Designing a minibinder for a betaproteobacterial glutathione S-transferase

The target is a glutathione S-transferase from Betaproteobacteria, with this sequence: MSQPSPVVALTLESTQAVDAPMRLYHHPMSASARRAVMTVLHLGAPVELVEVGNISLPDERAKLLQRNPNGKIPVFEHGDFVLWESYAIMQYLCDLTPGQTLYPATLQARVDVNRWLFWCAQHWSIALGALAWENCMKGMLGMGERDAVVVQRAEVDAVRLGKVLDDHLATRTWLVGEQVTLAEYALAAALGYQEQGRMPLQQFAHLQAWFQRVQALPAWQQTTF

The starting design is an 81-residue helical minibinder: DKELSDDQLKLLKKFAKVLKRQLEESDGGDDPGEAFQYFLSDVEILFDDFDDDFEFSEEQLENIEDLFDAVMEEIKKMEEE

Predicted complex (target, then binder):
């Protein structure tokens, strides 16, 4: 047996049955949940996809809060193990799936995927989510006037972040290495409302070409409504 | 009601598809207007900071009725296709 140091080998806890049922609670309008659903579909993982509804009703709200104290989706179950945060769910599913290619095992490639996931969570999704809300969803729902200050800030951020992404993709087909990774689904899900949010990203030709490649993936197409 | 922009029409069609599927799965007893209000509350929770005490104002409820009528018209068009 090779030496496992410095990386600890990943195993299931002794109380977790390998073939215990897996469930993912999701909603078609949620970009965060879509990330997890696309991962399930890409891997062919044996996960029951459960579309949630009526989560504002007291009983349903209480059930959601018991599973996730933040009251959000996605939520994942594997037997008695309950997990929330879409990126954690995606990583868990990959590490459970022999032969998968979405989440590299080598140290530098793996941390490179993690870097894009954190960048997406901390920057990309925040800016793009604000544009989707303010420029389309808020007005459609009658939730008030568009906040021009929020939009202006988000537009500046989206352009700055879009340039980072576009420059990176100028010589690359995919974000990390030569294959689709979790980084693709994480970043692309934020672009699901690109037109409706009037996201100022059209000038970024390499980014747009990359997004077209992601949209051609079966996992993306199977989560489009 | 103002005319919807092209982007708003695309979003309206997405709402109609999701609501139609949810109504078909409810065993036929749900009031569509109530189902739509719950759907919009779900969308609010998914897109914005959740407020456990969130309730729509009277002005918002009036707008929601107009939006509901537009969504149901799209569902009717889908069933005719």
């Amino acid at each position: 047996m090779s030496q496992p140091s410095p990386v600890v080998a990943l195993t299931l806890e002794s109380t977790q049955a390998v073939d215990a049922p897996m469930r993912l609670y999701h909603h078609p309008m949620s970009a965060s949940a879509r990330r997890a659903v696309m991962t399930v579909l890409h891997l062919g993982a044996p996960v029951e996809l459960v579309e949630v509804g009526n989560i504002s009703l007291p009983d349903e709200r209480a059930k959601l809060l018991q599973r996730n104290p933040n009251g959000k989706i996605p939520v994942f179950e594997h037997g008695d193990f309950v997990l929330w945060e879409s990126y954690a769910i995606m990583q868990y599913l990959c590490d459970l799936t022999p032969g998968q290619t979405l989440y590299p095992a080598t140290l530098q490639a793996r941390v490179d995927v993690n870097r894009w996931l954190f960048w997406c969570a901390q920057h990309w999704s925040i800016a793009l989510g604000a544009l989707a809300w303010e420029n389309c969803m808020k007005g459609m729902l009658g939730m008030g006037e568009r906040d021009a200050v929020v939009v202006q800030r988000a537009e500046v951020d989206a352009v700055r972040l879009g340039k980072v992404l576009d420059d990176h993709l100028a010589t690359r087909t995919w974000l990390v290495g030569e294959q689709v990774t979790l980084a693709e689904y994480a970043l692309a899900a934020a672009l699901g409302y690109q037109e409706q949010g009037r996201m100022p990203l059209q000038q970024f030709a390499h980014l747009q070409a990359w997004f077209q490649r992601v949209q051609a993936l079966p996992a993306w197409q199977q989560t489009t409504f | 009601d103002k005319e919807l922009s092209d982007d708003q029409l695309k979003l309206l069609k997405k709402f109609a598809k999701v609501l139609k599927r949810q109504l078909e799965e409810s065993d036929g007893g749900d009031d569509p207007g109530e189902a739509f209000q719950y759907f919009l509350s779900d969308v609010e929770i998914l897109f914005d900071d959740f407020d456990d005490d969130f309730e729509f104002s009277e002005e918002q409820l009036e707008n929601i009725e107009d939006l509901f009528d537009a969504v149901m018209e799209e569902i009717k068009k889908m069933e005719e296709e």

Modelling finds no settled way for this design to sit on the target, so its residues begin without assignable contacts. All structures and binding effects here are computed rather than measured, and may be mistaken. Each candidate is built from, and compared with, the current lead, which is initially the starting design. Substitutions are always in the binder.

1. F50M replaces an aromatic side chain in helix 2, with no known partner, by a flexible nonpolar one. Predicted binding is essentially unchanged. M50 makes no consistent contact with the target, and the substitution is not kept.

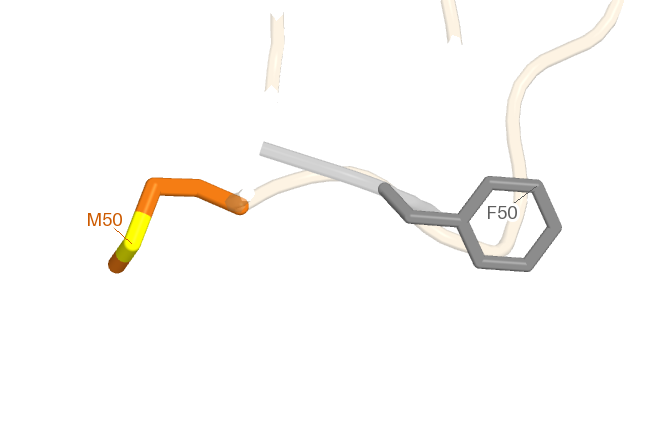
F50M, with the old binder overlaid on the new pose and no target residue near enough to draw; close-ups show old side chains in gray, new ones in orange and target residues in blue. Throughout, dashed lines are the polar contacts of just the one model drawn; the text counts only contacts that most of the models share.

2. V43Y+L46E puts a large aromatic and an acid at two nonpolar helix 2 positions, neither with established contacts. The candidate underperforms in silico and is dropped. Its placement remains uncertain, so contacts cannot explain the decline or assign it to either substitution.

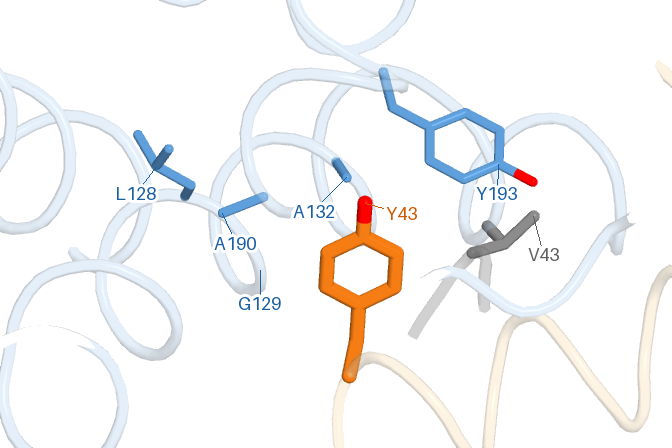
V43Y, with the old binder overlaid on the new pose, beside target L128, G129, A132, A190 and Y193.

3. F56I exchanges a loop phenylalanine, also without a known partner, for a branched aliphatic residue. This is predicted to be harmless, but the binder still finds no definite position, and F56 stays.

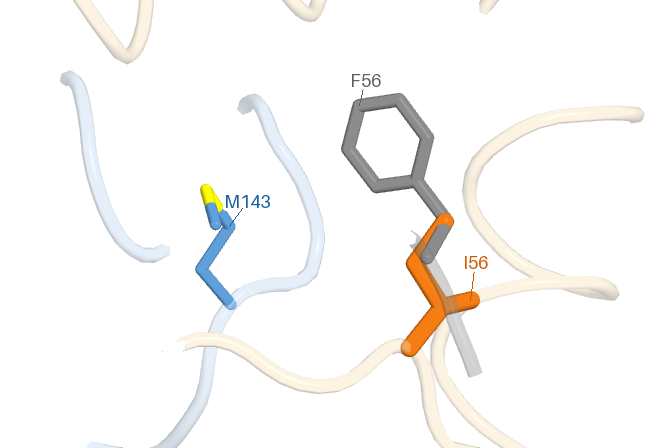
F56I beside target M143.

4. D52E lengthens an acidic loop residue that has no assigned contacts. Predicted binding is about the same. The same charge with a little more reach leaves the pose unresolved, and the starting design remains the current lead.

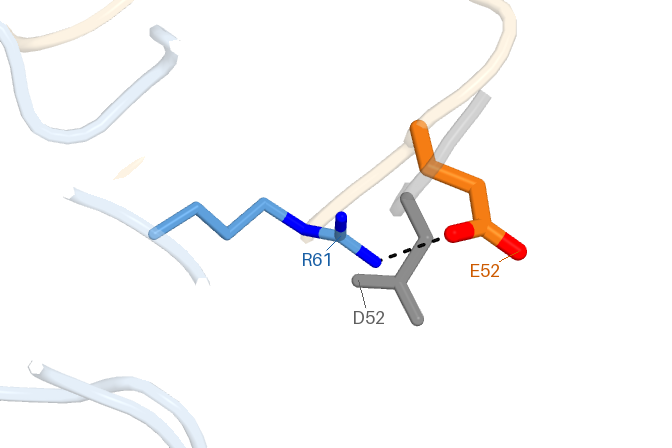
D52E beside target R61.

5. F39Y+F47V adds a hydroxyl to one helix 2 phenylalanine and shrinks another, both without defined partners. Predicted binding is reduced, and the pair is discarded. With no reliable pose, the cause is unclear.

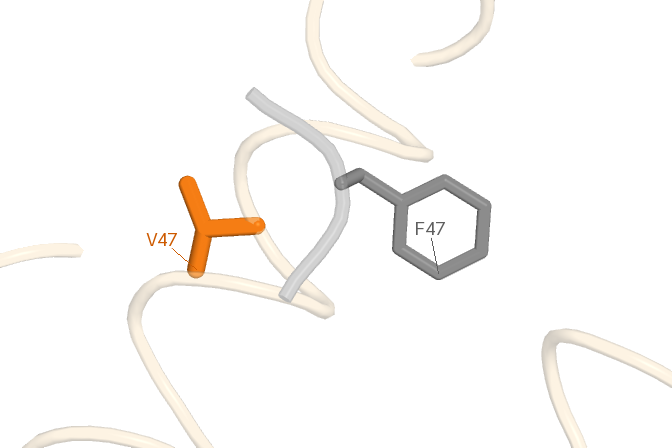
F47V, with the old binder overlaid on the new pose and no target residue near enough to draw.

6. E44R reverses the charge of a helix 2 residue with no established contacts. Predicted binding is greatly improved, and this becomes the current lead. The binder now has a defined pose, with R44 resting against target I55. R44 also lies near the positively charged target R61, so local charge pairing does not explain the gain. Arginine's long nonpolar stem may suit I55, or removing an acid from a very acidic helix may help.

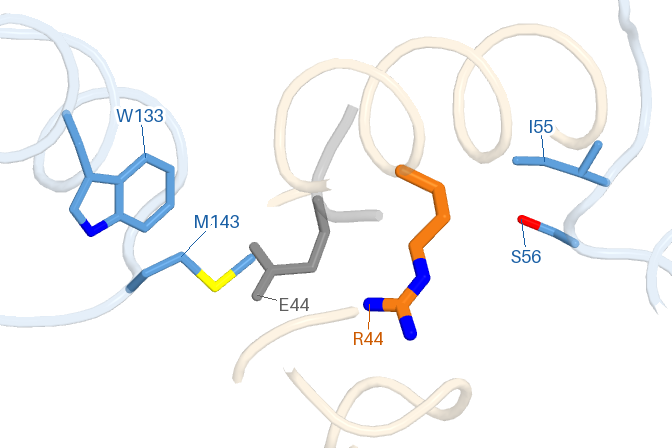
E44R with target I55, S56, W133 and M143.

7. F15M alters a helix 1 residue whose ring lies against target M29 and M140. The substitution is predicted to be harmful and is not kept. M15 touches the same methionines, but the pose shifts. Binder Y38, L40 and D42 gain contacts, while Q8, K14 and Q22 lose theirs to target C136, M29 and E51, respectively. A rigid ring may hold helix 1 in place better in this design.

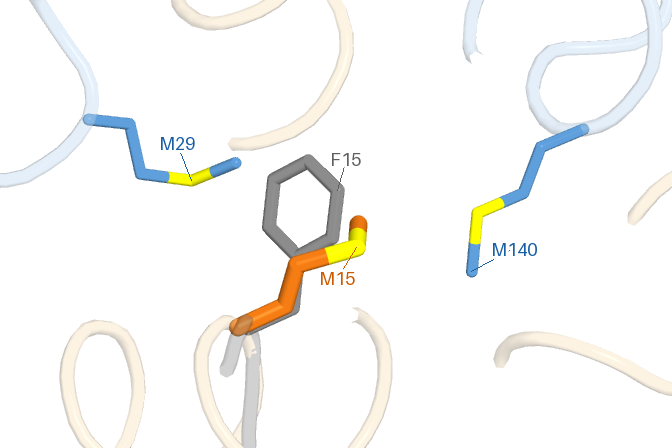
F15M with target M29 and M140.

8. Q37S+D52Q shortens a helix 2 residue that only grazes target N54, S56 and L57, and neutralizes a loop acid with no consistent contact. The candidate far outperforms the current lead in silico and replaces it. S37 hydrogen-bonds to target N54 and, through its backbone, to S56, while Q52 leans on target W133. Binder D49 gains contacts with target A31 and S32, and binder F50 with A132, although Q22 and S41 give up hydrogen bonds. A short polar residue may fit the target loop more closely, and a neutral amide may suit tryptophan better than an acid does, but the two effects cannot be separated.

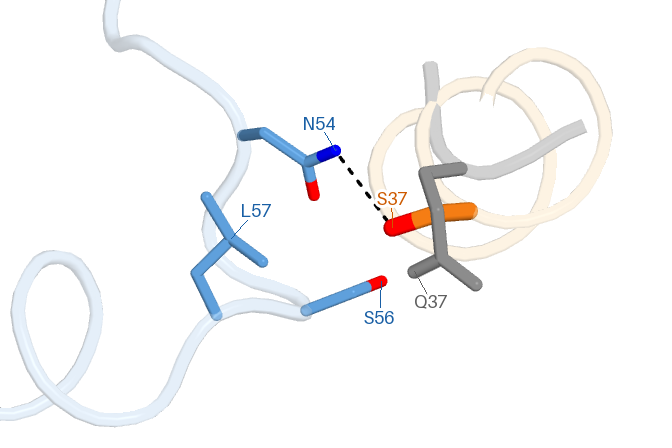
Q37S with target N54, S56 and L57.

9. R21K swaps the helix 1 arginine that forms a salt bridge with target E51 for lysine. Predicted binding is effectively unchanged. K21 preserves the bridge, suggesting that either positive side chain serves, though binder L46 loses touch with target M137. R21 stays.

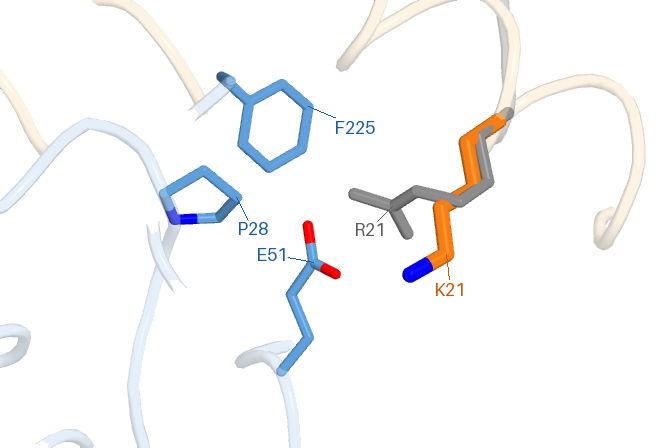
R21K with target P28, E51 and F225.

10. K17W places a bulky aromatic in helix 1, where lysine lies against target F225. It is predicted to be harmless. W17 touches target P28 as well as F225, but the added contact brings no clear advantage, and K17 is retained.

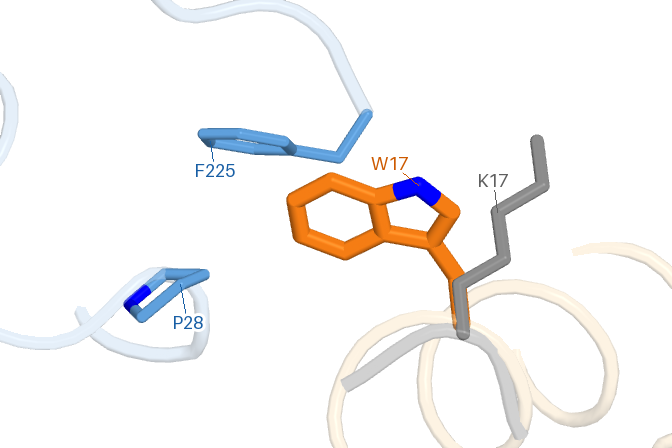
K17W with target P28 and F225.

11. Y38F removes the hydroxyl from a helix 2 residue resting on target N54. Predicted binding is much the same. F38 keeps that contact, so the hydroxyl seems dispensable, while binder L67 loses contact with target L141. The current lead stands.

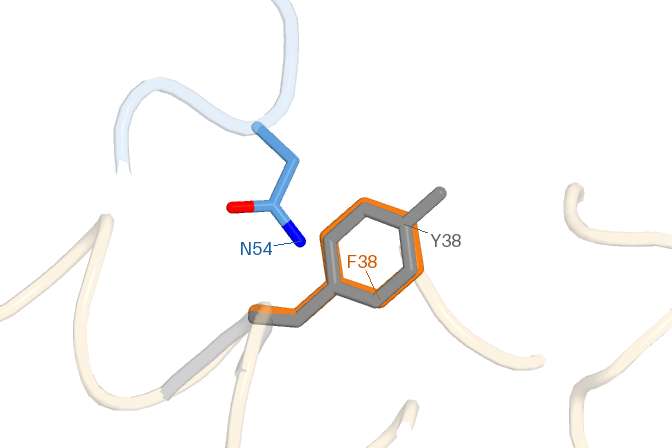
Y38F with target N54.

12. L11V trims a helix 1 side chain that sits against target M137 and M140. Predicted binding is improved, and the substitution is carried forward. V11 keeps both partners, and binder L4 now reaches M140 too. The smaller side chain may let the start of the binder settle closer to this nonpolar patch.

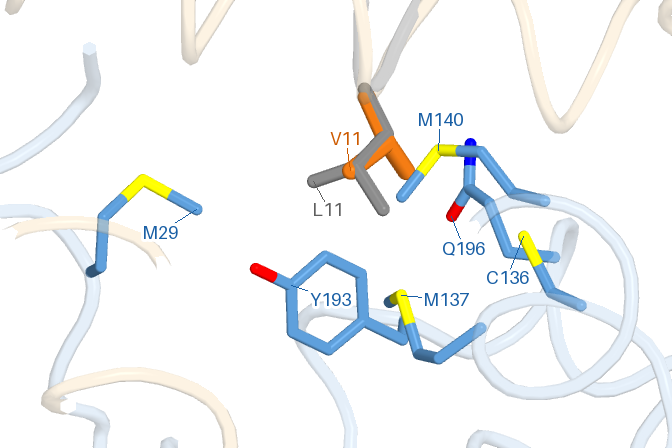
L11V with target M29, C136, M137, M140, Y193 and Q196.

13. L12A+F54T shrinks a helix 1 leucine that just brushes target M140 and a loop phenylalanine with no consistent target contact. The pair is predicted to be harmful and is dropped. Neither position gains a partner. Binder K2 and V11 pick up contacts, but L4, K14 and R44 lose theirs to target M140, P28 and I55, respectively. One or both of the replaced residues may support the binder's own fold and thereby position the interface.

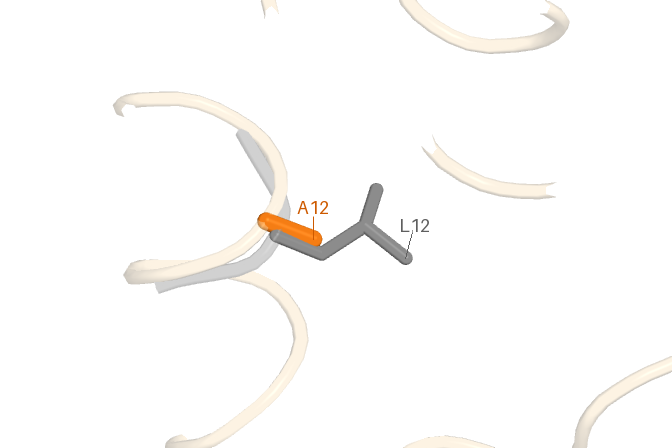
L12A, with no target residue near enough to draw.

14. K10Q neutralizes the helix 1 lysine that forms a salt bridge with target E195. Predicted binding is about unchanged. Q10 instead hydrogen-bonds to target Q196, which, with small rearrangements elsewhere, may offset the lost bridge. K10 stays.

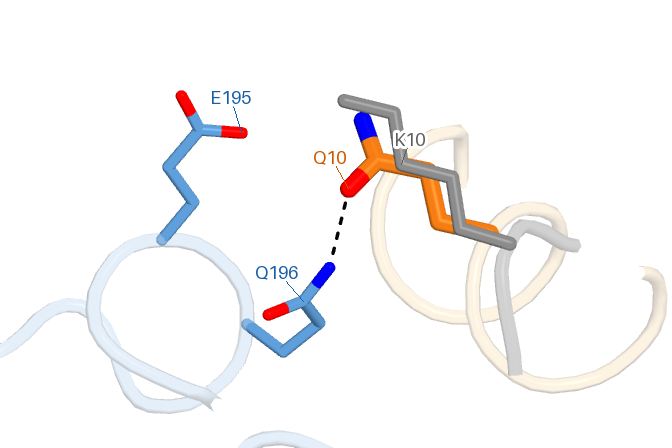
K10Q with target E195 and Q196.

15. Y38Q+N63H replaces the ring lying on target N54 and a helix 3 asparagine that touches target G142 and hydrogen-bonds to its backbone. Together they are predicted to be harmless, and neither is adopted. Q38 still meets N54, while H63 adds a hydrogen bond to the target M140 backbone and a contact with L141. Binder V43 and L67 lose nonpolar contacts with L141 and M140, respectively, perhaps cancelling the gain.

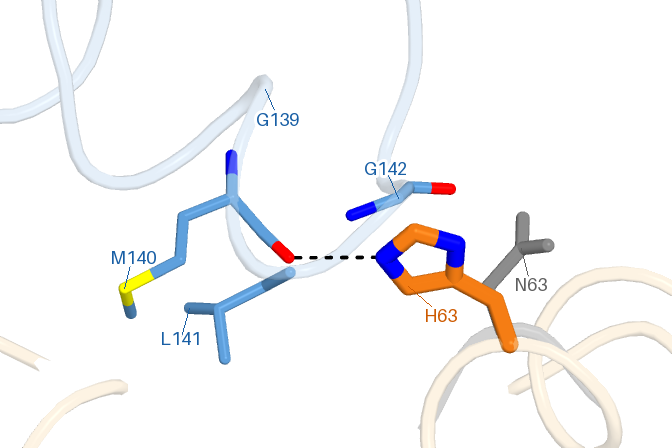
N63H with target G139, M140, L141 and G142.

16. F15E+R21Q puts an acid in place of the ring against target M29 and M140, and neutralizes the partner of target E51. Predicted binding is sharply reduced, and the candidate is discarded. The binder no longer has a reliable pose. Forcing a charge against methionines and removing a salt bridge are both plausible causes, and neither is tested alone.

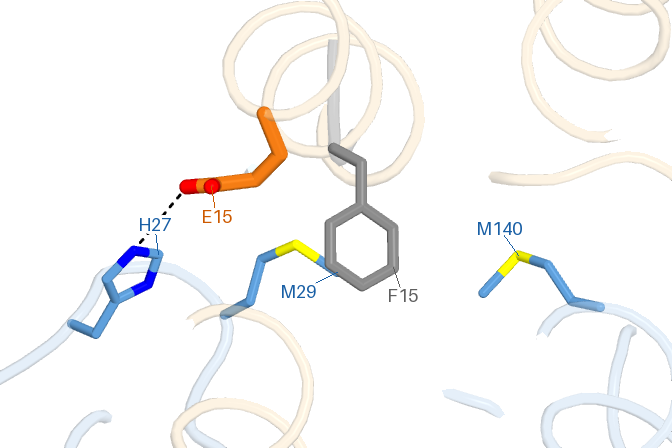
F15E with target H27, M29 and M140.

17. F15M+Y38Q replaces two aromatics, the first against target M29 and M140 and the second against N54. Predicted binding is essentially unchanged, so the current lead stays. M15 keeps both methionine contacts, while Q38 only skims N54. Binder K14 loses contacts with target P28, M29 and Y193, as binder Q22 and L46 gain others. Since F15M alone is predicted to be harmful in candidate 7, its cost apparently depends on the rest of the design.

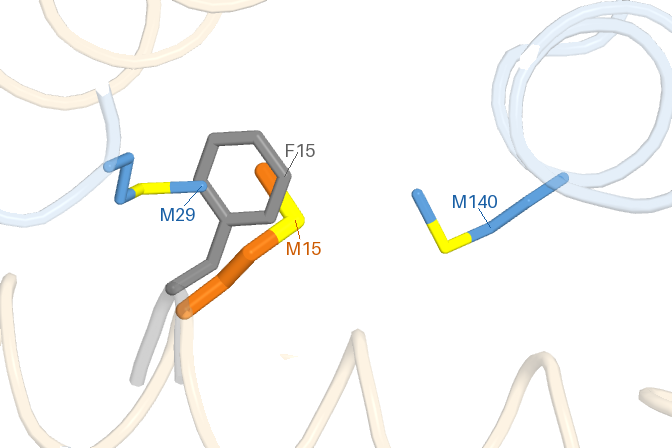
F15M with target M29 and M140.

18. K10Q+N63H changes the residues that pair with target E195 and the backbone of target G142. Predicted binding is again about the same, and the pair is not kept. Q10 bonds to target Q196 and H63 extends to M140 and L141, while binder V43 and L67 again lose contacts. The substitutions seem to trade interactions without a net benefit.

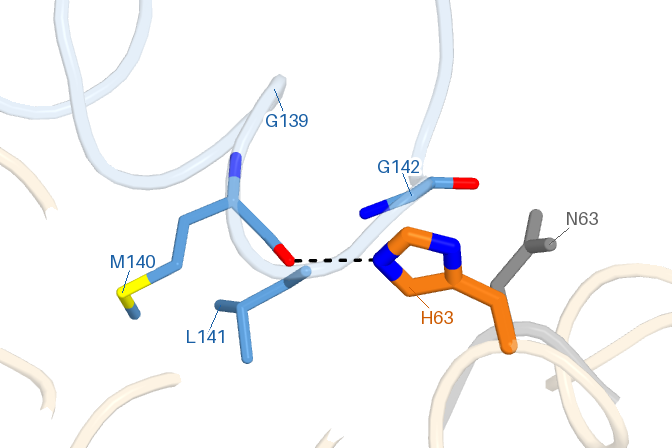
N63H with target G139, M140, L141 and G142.

The best design overall is candidate 12, carrying L11V+Q37S+E44R+D52Q, which has a confidently modelled interface and far outperforms the starting design in silico: DKELSDDQLKVLKKFAKVLKRQLEESDGGDDPGEAFSYFLSDVRILFDDFDQDFEFSEEQLENIEDLFDAVMEEIKKMEEE

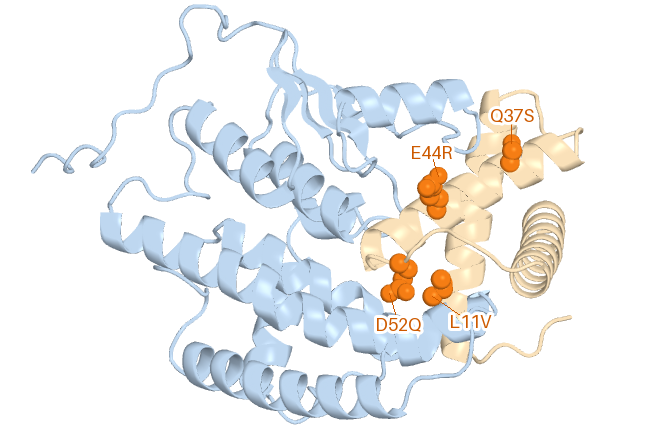
The final complex, with the target in pale blue, the binder in pale orange and side chains that differ from the start as orange spheres.

The predictions favor a binder that covers the target's nonpolar patch around M29, W133, M137, M140 and L141. On binder helix 1, they prefer valine to leucine at position 11 and a large nonpolar residue at 15, where phenylalanine is more dependable than methionine. Binder V43, L46, F47 and F50 in helix 2, with I64 and L67 in helix 3, also cover the patch, though their individual contributions are not established.

Around the patch, the modelled interface is more polar. Arginine at binder position 44, beside target I55, is the one large predicted gain traceable to a single substitution. A small hydrogen-bonding residue at 37, facing target N54 and S56, and a neutral amide at 52, facing W133, are favored as a pair. Arginine or lysine at 21 complements target E51. Binder D42, D49 and D51 make further polar links, to target H27, S30 and S32, and K72, respectively, but are never varied. Positions 10, 17, 38 and 63 tolerate the alternatives tried without a predicted gain.

The predictions argue against combining an acid at 15 with loss of the positive charge at 21. They also disfavor the paired substitutions that shrink nonpolar residues or make them more polar at 43 and 46, 39 and 47, or 12 and 54, even though that last pair has almost no contact with the target.